The nanobody covered a mostly helical surface of the nitrogen regulatory protein PII from Saprospira, where methionine, leucine and phenylalanine lay among an arginine and several acidic side chains. Every structure and binding outcome described here was predicted from models of the complex, and none was measured.

Target sequence: MNIVKSVKIEVILESIQVERFIEMLEEAGAHGYTLFGNISGKGQNGMLDHNCRAKIFANSYLFTICSEEVAQNILPQIALFLEDCSGSCFTSEVNHLKL

Starting nanobody: QVQLVESGGGLVQAGGSLRLSCAVSGRTDSIKAMGWFRQAPGKEREFVATIGWRKGTTLYADSVKGRFTISRDTAKNMVFLQMNSLKIEDTALYYCAVRLRLGPGLFKKPENVDYWGQGTQVTVSS

Structure prediction before any mutation:
Amino acid sequence: MNIVKSVKIEVILESIQVERFIEMLEEAGAHGYTLFGNISGKGQNGMLDHNCRAKIFANSYLFTICSEEVAQNILPQIALFLEDCSGSCFTSEVNHLKL
Amino acid sequence: QVQLVESGGGLVQAGGSLRLSCAVSGRTDSIKAMGWFRQAPGKEREFVATIGWRKGTTLYADSVKGRFTISRDTAKNMVFLQMNSLKIEDTALYYCAVRLRLGPGLFKKPENVDYWGQGTQVTVSS
Repeated sequence: MNIVKSVKIEVILESIQVERFIEMLEEAGAHGYTLFGNISGKGQNGMLDHNCRAKIFANSYLFTICSEEVAQNILPQIALFLEDCSGSCFTSEVNHLKL
Repeated sequence: QVQLVESGGGLVQAGGSLRLSCAVSGRTDSIKAMGWFRQAPGKEREFVATIGWRKGTTLYADSVKGRFTISRDTAKNMVFLQMNSLKIEDTALYYCAVRLRLGPGLFKKPENVDYWGQGTQVTVSS
């Protein structure tokens, strides 16, 4: 059994930024991601709904799992990306079962 | 549609310090990030540092971390590079760079820079 300690990086951002964010993420060293488009939720700035008439305001959720070393390279670049758009980034330690 | 003017280069002994300045004029309401690159003779232009314009988020090349500090003055549309503990290897033509819009790719790559300054020479002697 191959369990590897890893970092899960989660990002919530405006859906219109997702394509550009993914390009940045892959250039920064991420080997993959999982994307949930046009999500609903409530934050400190109020409720967002994927059914809203102006879909350019919808949010998306994305995560990637990488080594701590790769995460240390990627996270500052995510911080720079999110300077100019609304978004949140969270990290957690995870155990990744590598098959 | 913008112009970048660097200043502050010169000759300095190893271990010394210099402060580079870059003034931006023109359509500055679209600035997203500014930064510094450098090019030694016979080498490719390489990333040194960048700063995000709205929040001041910084990113440095590994070779200058702890020695160089980038800062900005958004009211005066200026970016600065404080270079301490200079080494002979820091000798290069230093370019100010600006990114005016969000686009694909990392600002640390030269092809993702929207406008360049003409450069200011930094020479570090032993």

Residues were numbered sequentially along each chain, without an antibody numbering scheme. Initially, the binder's CDR2 held target E83 through backbone hydrogen bonds and lay against P76, A79 and L80. CDR3 crossed the target helix bearing R20, E23, M24 and E27, while K32 of CDR1 met target D84. Each step was built on and compared with the running best, at first the starting design.

Step 1 combined G56L in CDR2 with G103P in CDR3. The binder's G56 had made a backbone hydrogen bond to target E83, and G103 had grazed target R20. The pair was predicted to be neutral and was not kept. P103 rested against R20, but L56 only brushed E83, and binder L106 lost its backbone hydrogen bond to target E27, so gains and losses may have cancelled.

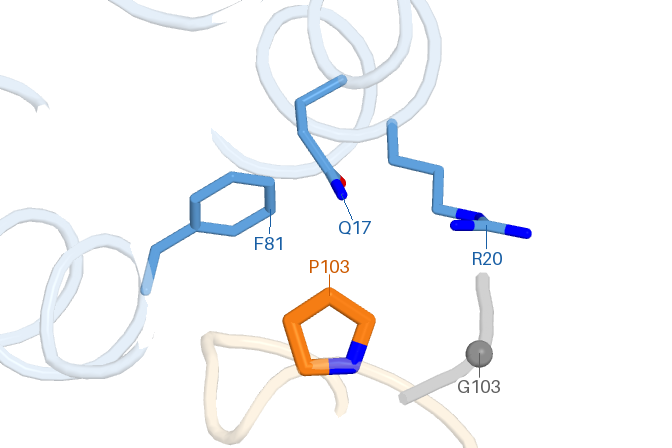
G103P near target Q17, R20 and F81, with the old side chain in gray, the new one in orange and target residues in blue. Here and below, any dashes link polar atoms that lie close in one sampled model; some don't hold up in repeat predictions, and the text doesn't count them.

Step 2 introduced G52N in CDR2 and K109R in CDR3. G52 had lightly touched target L80 and E83, and K109 had formed a salt bridge with target E27. The variant ranked far worse and could not be placed reliably on the target. Since arginine preserves the charge of lysine, the side chain added at position 52 was the likelier cause.

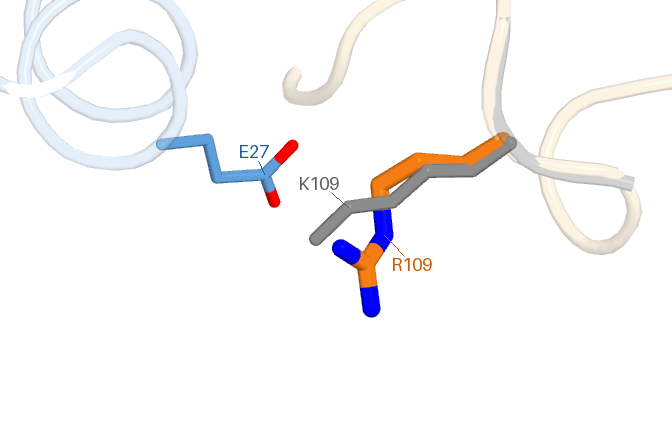
K109R beside target E27.

Step 3 paired K109R with another CDR3 substitution, L102G, removing a leucine that had lain against target R20 and D84. Predicted affinity was much higher, and both substitutions entered the running best. The G102 backbone hydrogen-bonded to R20, and R109 retained the salt bridge to target E27. In CDR1, K32 gained hydrogen bonds to the backbone of target L80 and F81, and A33 reached L80. Removing leucine from between charged residues may have let the binder settle closer, although neither substitution was tested alone.

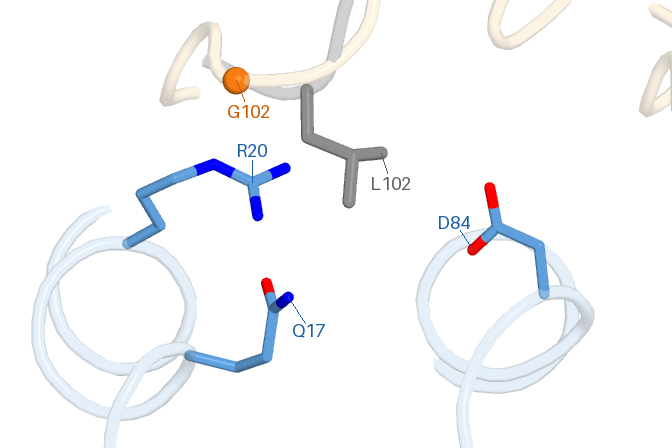
L102G with target Q17, R20 and D84.

In step 4, G52K altered the glycine beside target L80 and E83, and K108N replaced a CDR3 lysine resting on target Q77. Together they were predicted to weaken binding greatly and were discarded. No dependable arrangement of the complex emerged, leaving crowding at position 52 and loss of the Q77 contact as possible causes.

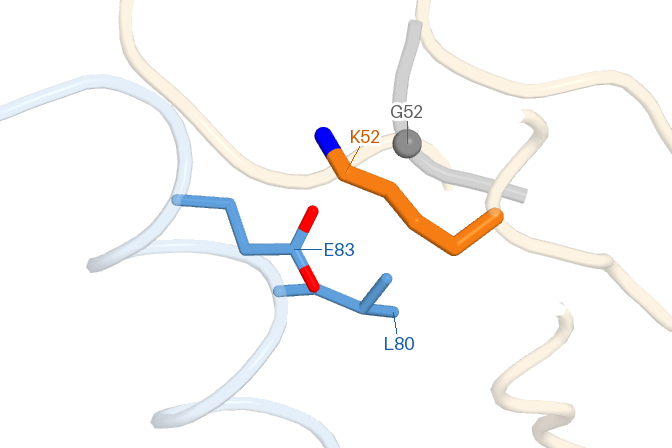
G52K near target L80 and E83.

Step 5 tested G105I alone, at a CDR3 glycine in marginal contact with target M24 and E27. It was predicted to be strongly deleterious. I105 lay against target R20 and F81 instead, while binder A33 lost target L80 and P104 lost target E23. A branched side chain apparently could not fit without shifting the loop.

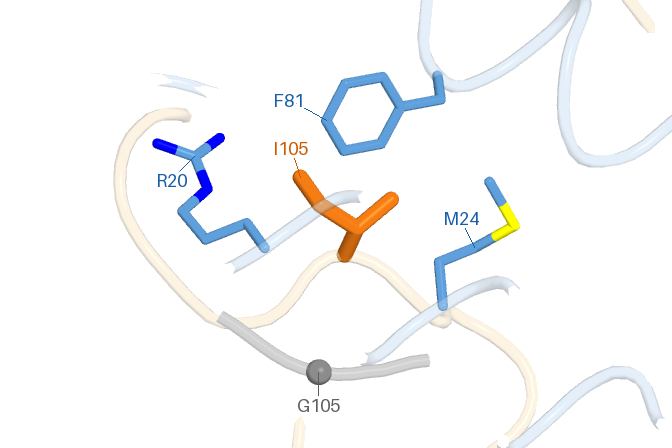
G105I among target R20, M24 and F81.

Step 6 made the neighboring substitution P104W, where proline had rested on target E23. This variant ranked far below the running best. Tryptophan contacted both R20 and E23 on the target, but binder A33 and L59 parted from target L80 and Q77, respectively. The bulky ring may have disturbed the wider fit while offering little to these charged neighbors.

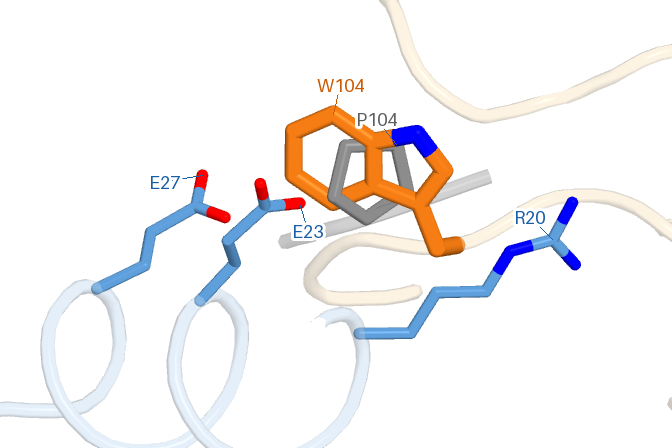
P104W with target R20, E23 and E27.

Step 7 introduced F107R. This CDR3 phenylalanine had nestled among target M24, Q77, L80 and F81, with a backbone hydrogen bond to Q77. Predicted affinity was much lower. Arginine turned toward target E23 and E27 and formed salt bridges, abandoning Q77, L80 and F81, while binder K32 lost its bonds to target L80, F81 and D84. The new charge pairs probably could not compensate for vacating the hydrophobic patch.

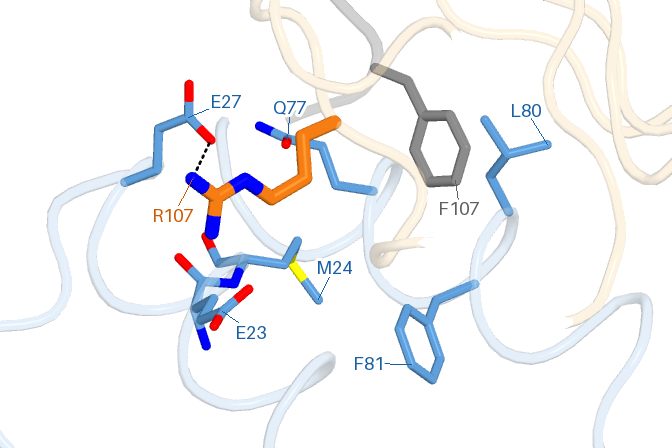
F107R with target E23, M24, E27, Q77, L80 and F81.

Step 8 combined R54I in CDR2 with L106A in CDR3. R54 had touched target D84, and L106 had touched target M24, E27, A28 and Q77; their backbones had hydrogen-bonded to E83 and E27, respectively. The pair was predicted to strengthen binding and was carried forward. Both backbone bonds survived, I54 lay against E83, A106 stayed against E27 and A28, and binder K108 gained a hydrogen bond to target N73. A smaller residue at 106 may have eased the fit of CDR3, but its contribution could not be separated from that of R54I.

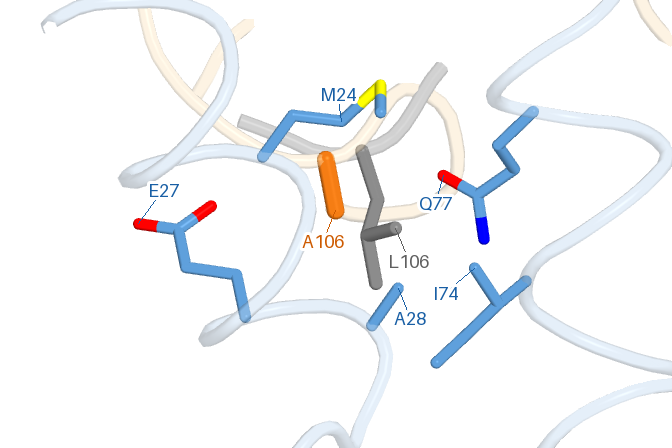
L106A with target M24, E27, A28, I74 and Q77.

Step 9 applied G56Y to a glycine that now only skimmed target E83. The substitution was predicted to impair binding severely, and the modeled placement became uncertain. Tyrosine may have disturbed the CDR2 turn, although the earlier tolerance of leucine alongside G103P suggested that glycine was not strictly required.

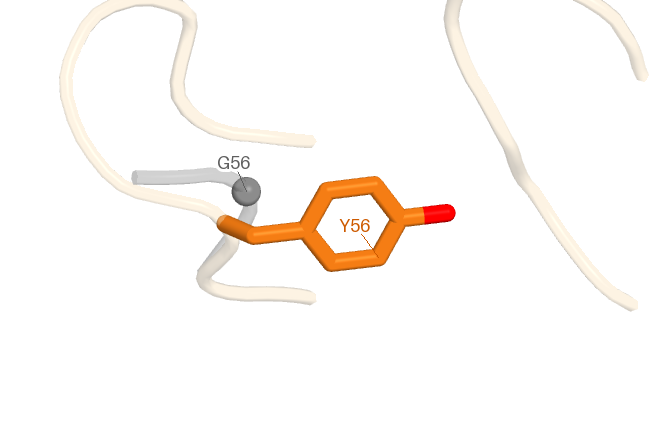
G56Y, with no target residue close enough to be drawn.

Step 10 tested G103D, where the glycine backbone had hydrogen-bonded to target R20. The design ranked far worse. Aspartate formed a salt bridge with R20, but the backbone bond disappeared, binder K32 lost target F81, and W53 lost its backbone bond to target E83. Since proline had been tolerated here in an earlier pair, the cost may have come from adding a carboxylate on a largely acidic surface.

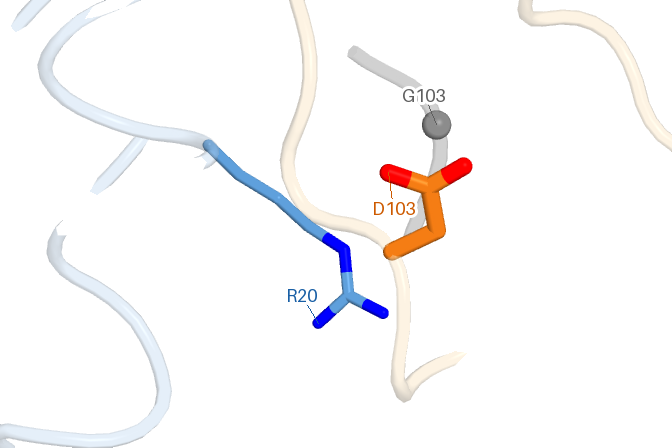
G103D beside target R20.

Step 11 joined G56E to A106T. G56 had been at the fringe of target E83, while A106 had touched target E27 and A28 and hydrogen-bonded to E27 through its backbone. Binding was predicted to be much weaker. E56 found no stable partner, and T106 exchanged the alanine's contacts for one with target M24. Repulsion near E83 or displacement of CDR3 could each have contributed.

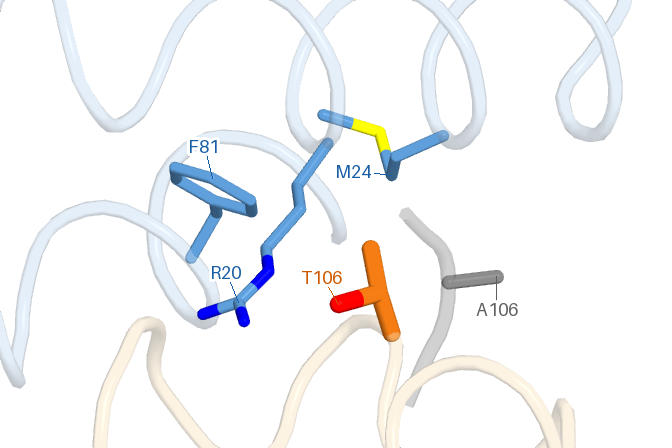
A106T with target R20, M24 and F81.

In step 12, W53I replaced a CDR2 tryptophan whose backbone had hydrogen-bonded to target E83. Predicted affinity fell sharply, and no trustworthy binding geometry was obtained. A backbone contact alone did not explain this sensitivity; the ring may have supported the binder's own loop structure.

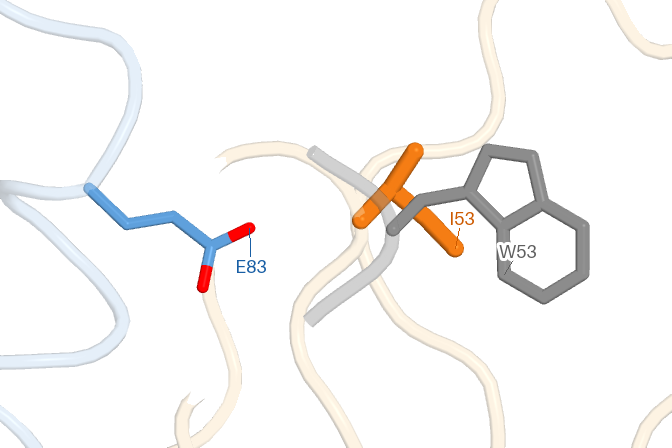
W53I near target E83.

Step 13 combined L59M in CDR2 with G105F. L59 had lain across target P76, Q77 and L80, and G105 had grazed target E23, M24 and E27. The combination was predicted to be highly deleterious, and its position on the target was unresolved. Bulk at 105 was a plausible cause, given G105I, but an effect of methionine could not be excluded.

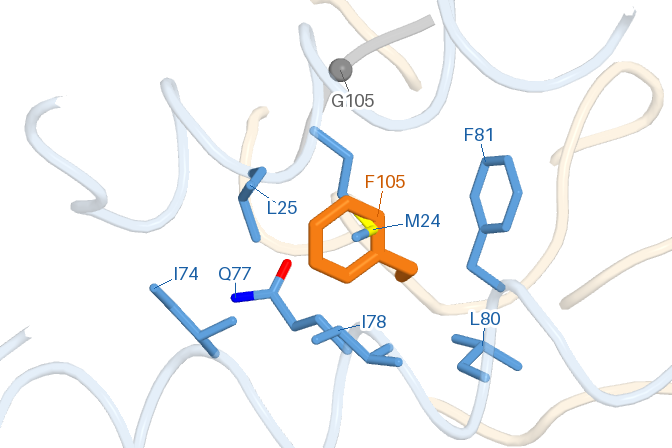
G105F with target M24, L25, I74, Q77, I78, L80 and F81.

Step 14 introduced R109S, removing the arginine that had lain against target E27 in a salt bridge. Predicted affinity was essentially unchanged, and the running best retained arginine. Serine hydrogen-bonded to E27, while binder E111 came near that same negative charge. The salt bridge thus seemed dispensable when another polar contact replaced it.

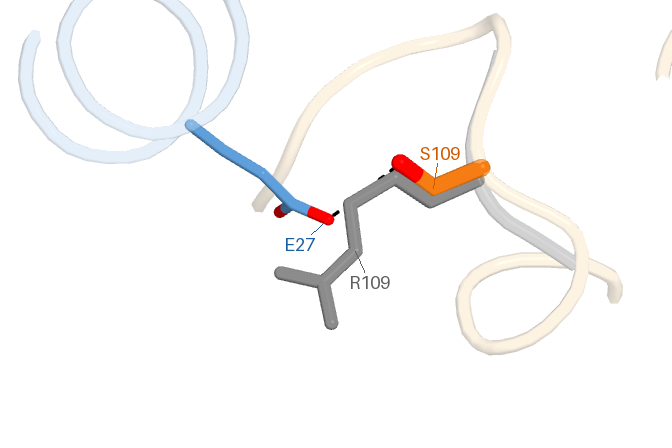
R109S beside target E27.

Step 15 paired T57W in CDR2 with G105H. T57 had touched target A79 and L80 and hydrogen-bonded to E83 through backbone and side chain, whereas G105 had only skirted target E23, M24 and E27. The variant ranked far worse and yielded no credible docking arrangement. Either ring might have crowded the interface, and tryptophan also removed the hydroxyl that had engaged E83.

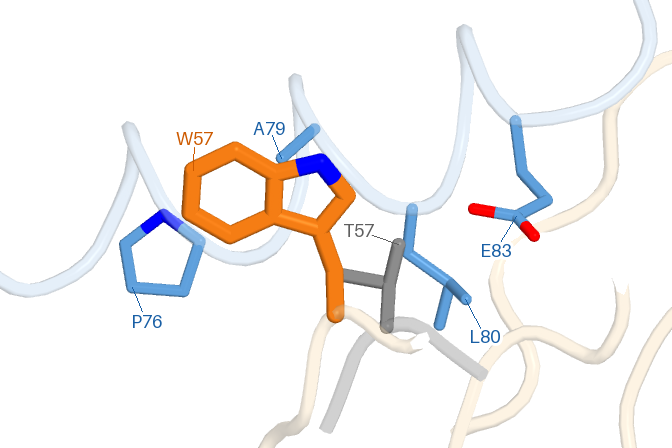
T57W with target P76, A79, L80 and E83.

Step 16 tested P104R, at a proline by then in only slight contact with target E23. It was predicted to be beneficial and joined the running best. Arginine formed salt bridges with target E19 and E23 and lay along R20. Unlike tryptophan, its flexible, positively charged side chain could reach and complement both glutamates, which probably explained the gain.

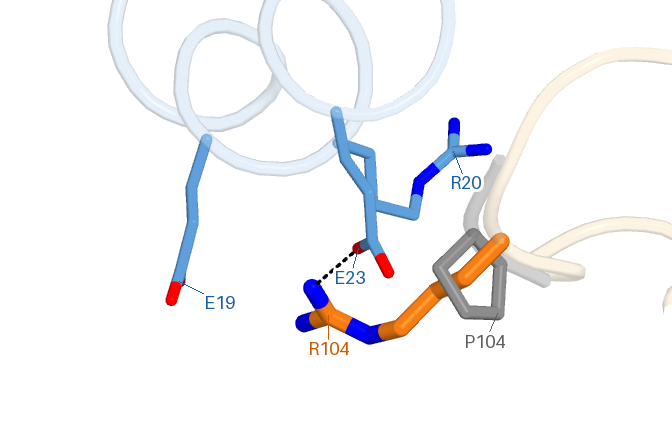
P104R with target E19, R20 and E23.

Step 17 made the single substitution G52Q, at the glycine bordering target L80 and E83. Predicted affinity was far lower, with no reliable model of the bound state. Together with the asparagine and lysine variants, this suggested that position 52 had little room for a side chain or needed the backbone flexibility of glycine.

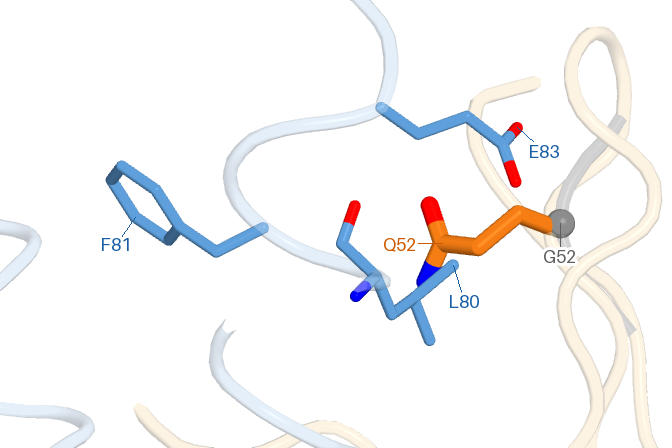
G52Q near target L80, F81 and E83.

The best design overall came from step 16 and carried R54I, L102G, P104R, L106A and K109R. It ranked far better than the starting nanobody, and its interface was modeled with confidence.

Final nanobody: QVQLVESGGGLVQAGGSLRLSCAVSGRTDSIKAMGWFRQAPGKEREFVATIGWIKGTTLYADSVKGRFTISRDTAKNMVFLQMNSLKIEDTALYYCAVRLRGGRGAFKRPENVDYWGQGTQVTVSS

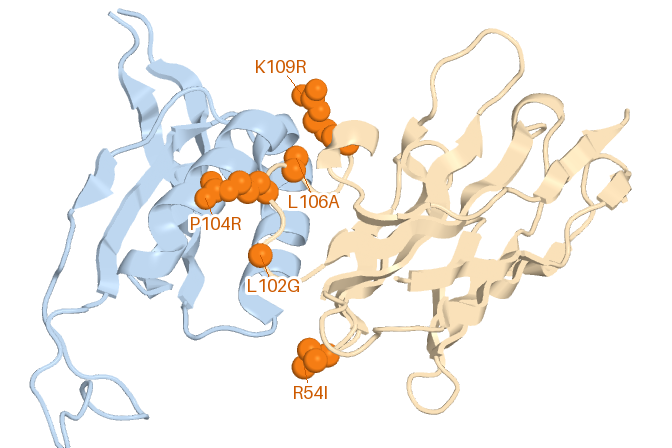
The whole final complex, with the target in pale blue, the binder in pale orange and side chains that differ from the start as orange spheres.

The predictions favored a binder with an aromatic residue, F107, on the hydrophobic patch of target M24, L80 and F81, and a CDR2 backbone holding target E83. W53 was best left intact, while T57 supplied a hydroxyl to E83 and L59 a nonpolar contact with target P76, Q77 and L80. Positive side chains suited the acidic rim, with binder R104 at target E19 and E23, and K32 and R101 at target D84, although serine sufficed at binder position 109. Small residues at binder positions 102 and 106 were favored, each as part of a pair of substitutions.

The models argued against enlarging binder G52 or G105, introducing tyrosine at 56 or tryptophan at 104, and placing aspartate at 103. New salt bridges were favored when they added to the existing interface, and disfavored when they came at the expense of hydrophobic contacts or backbone hydrogen bonds.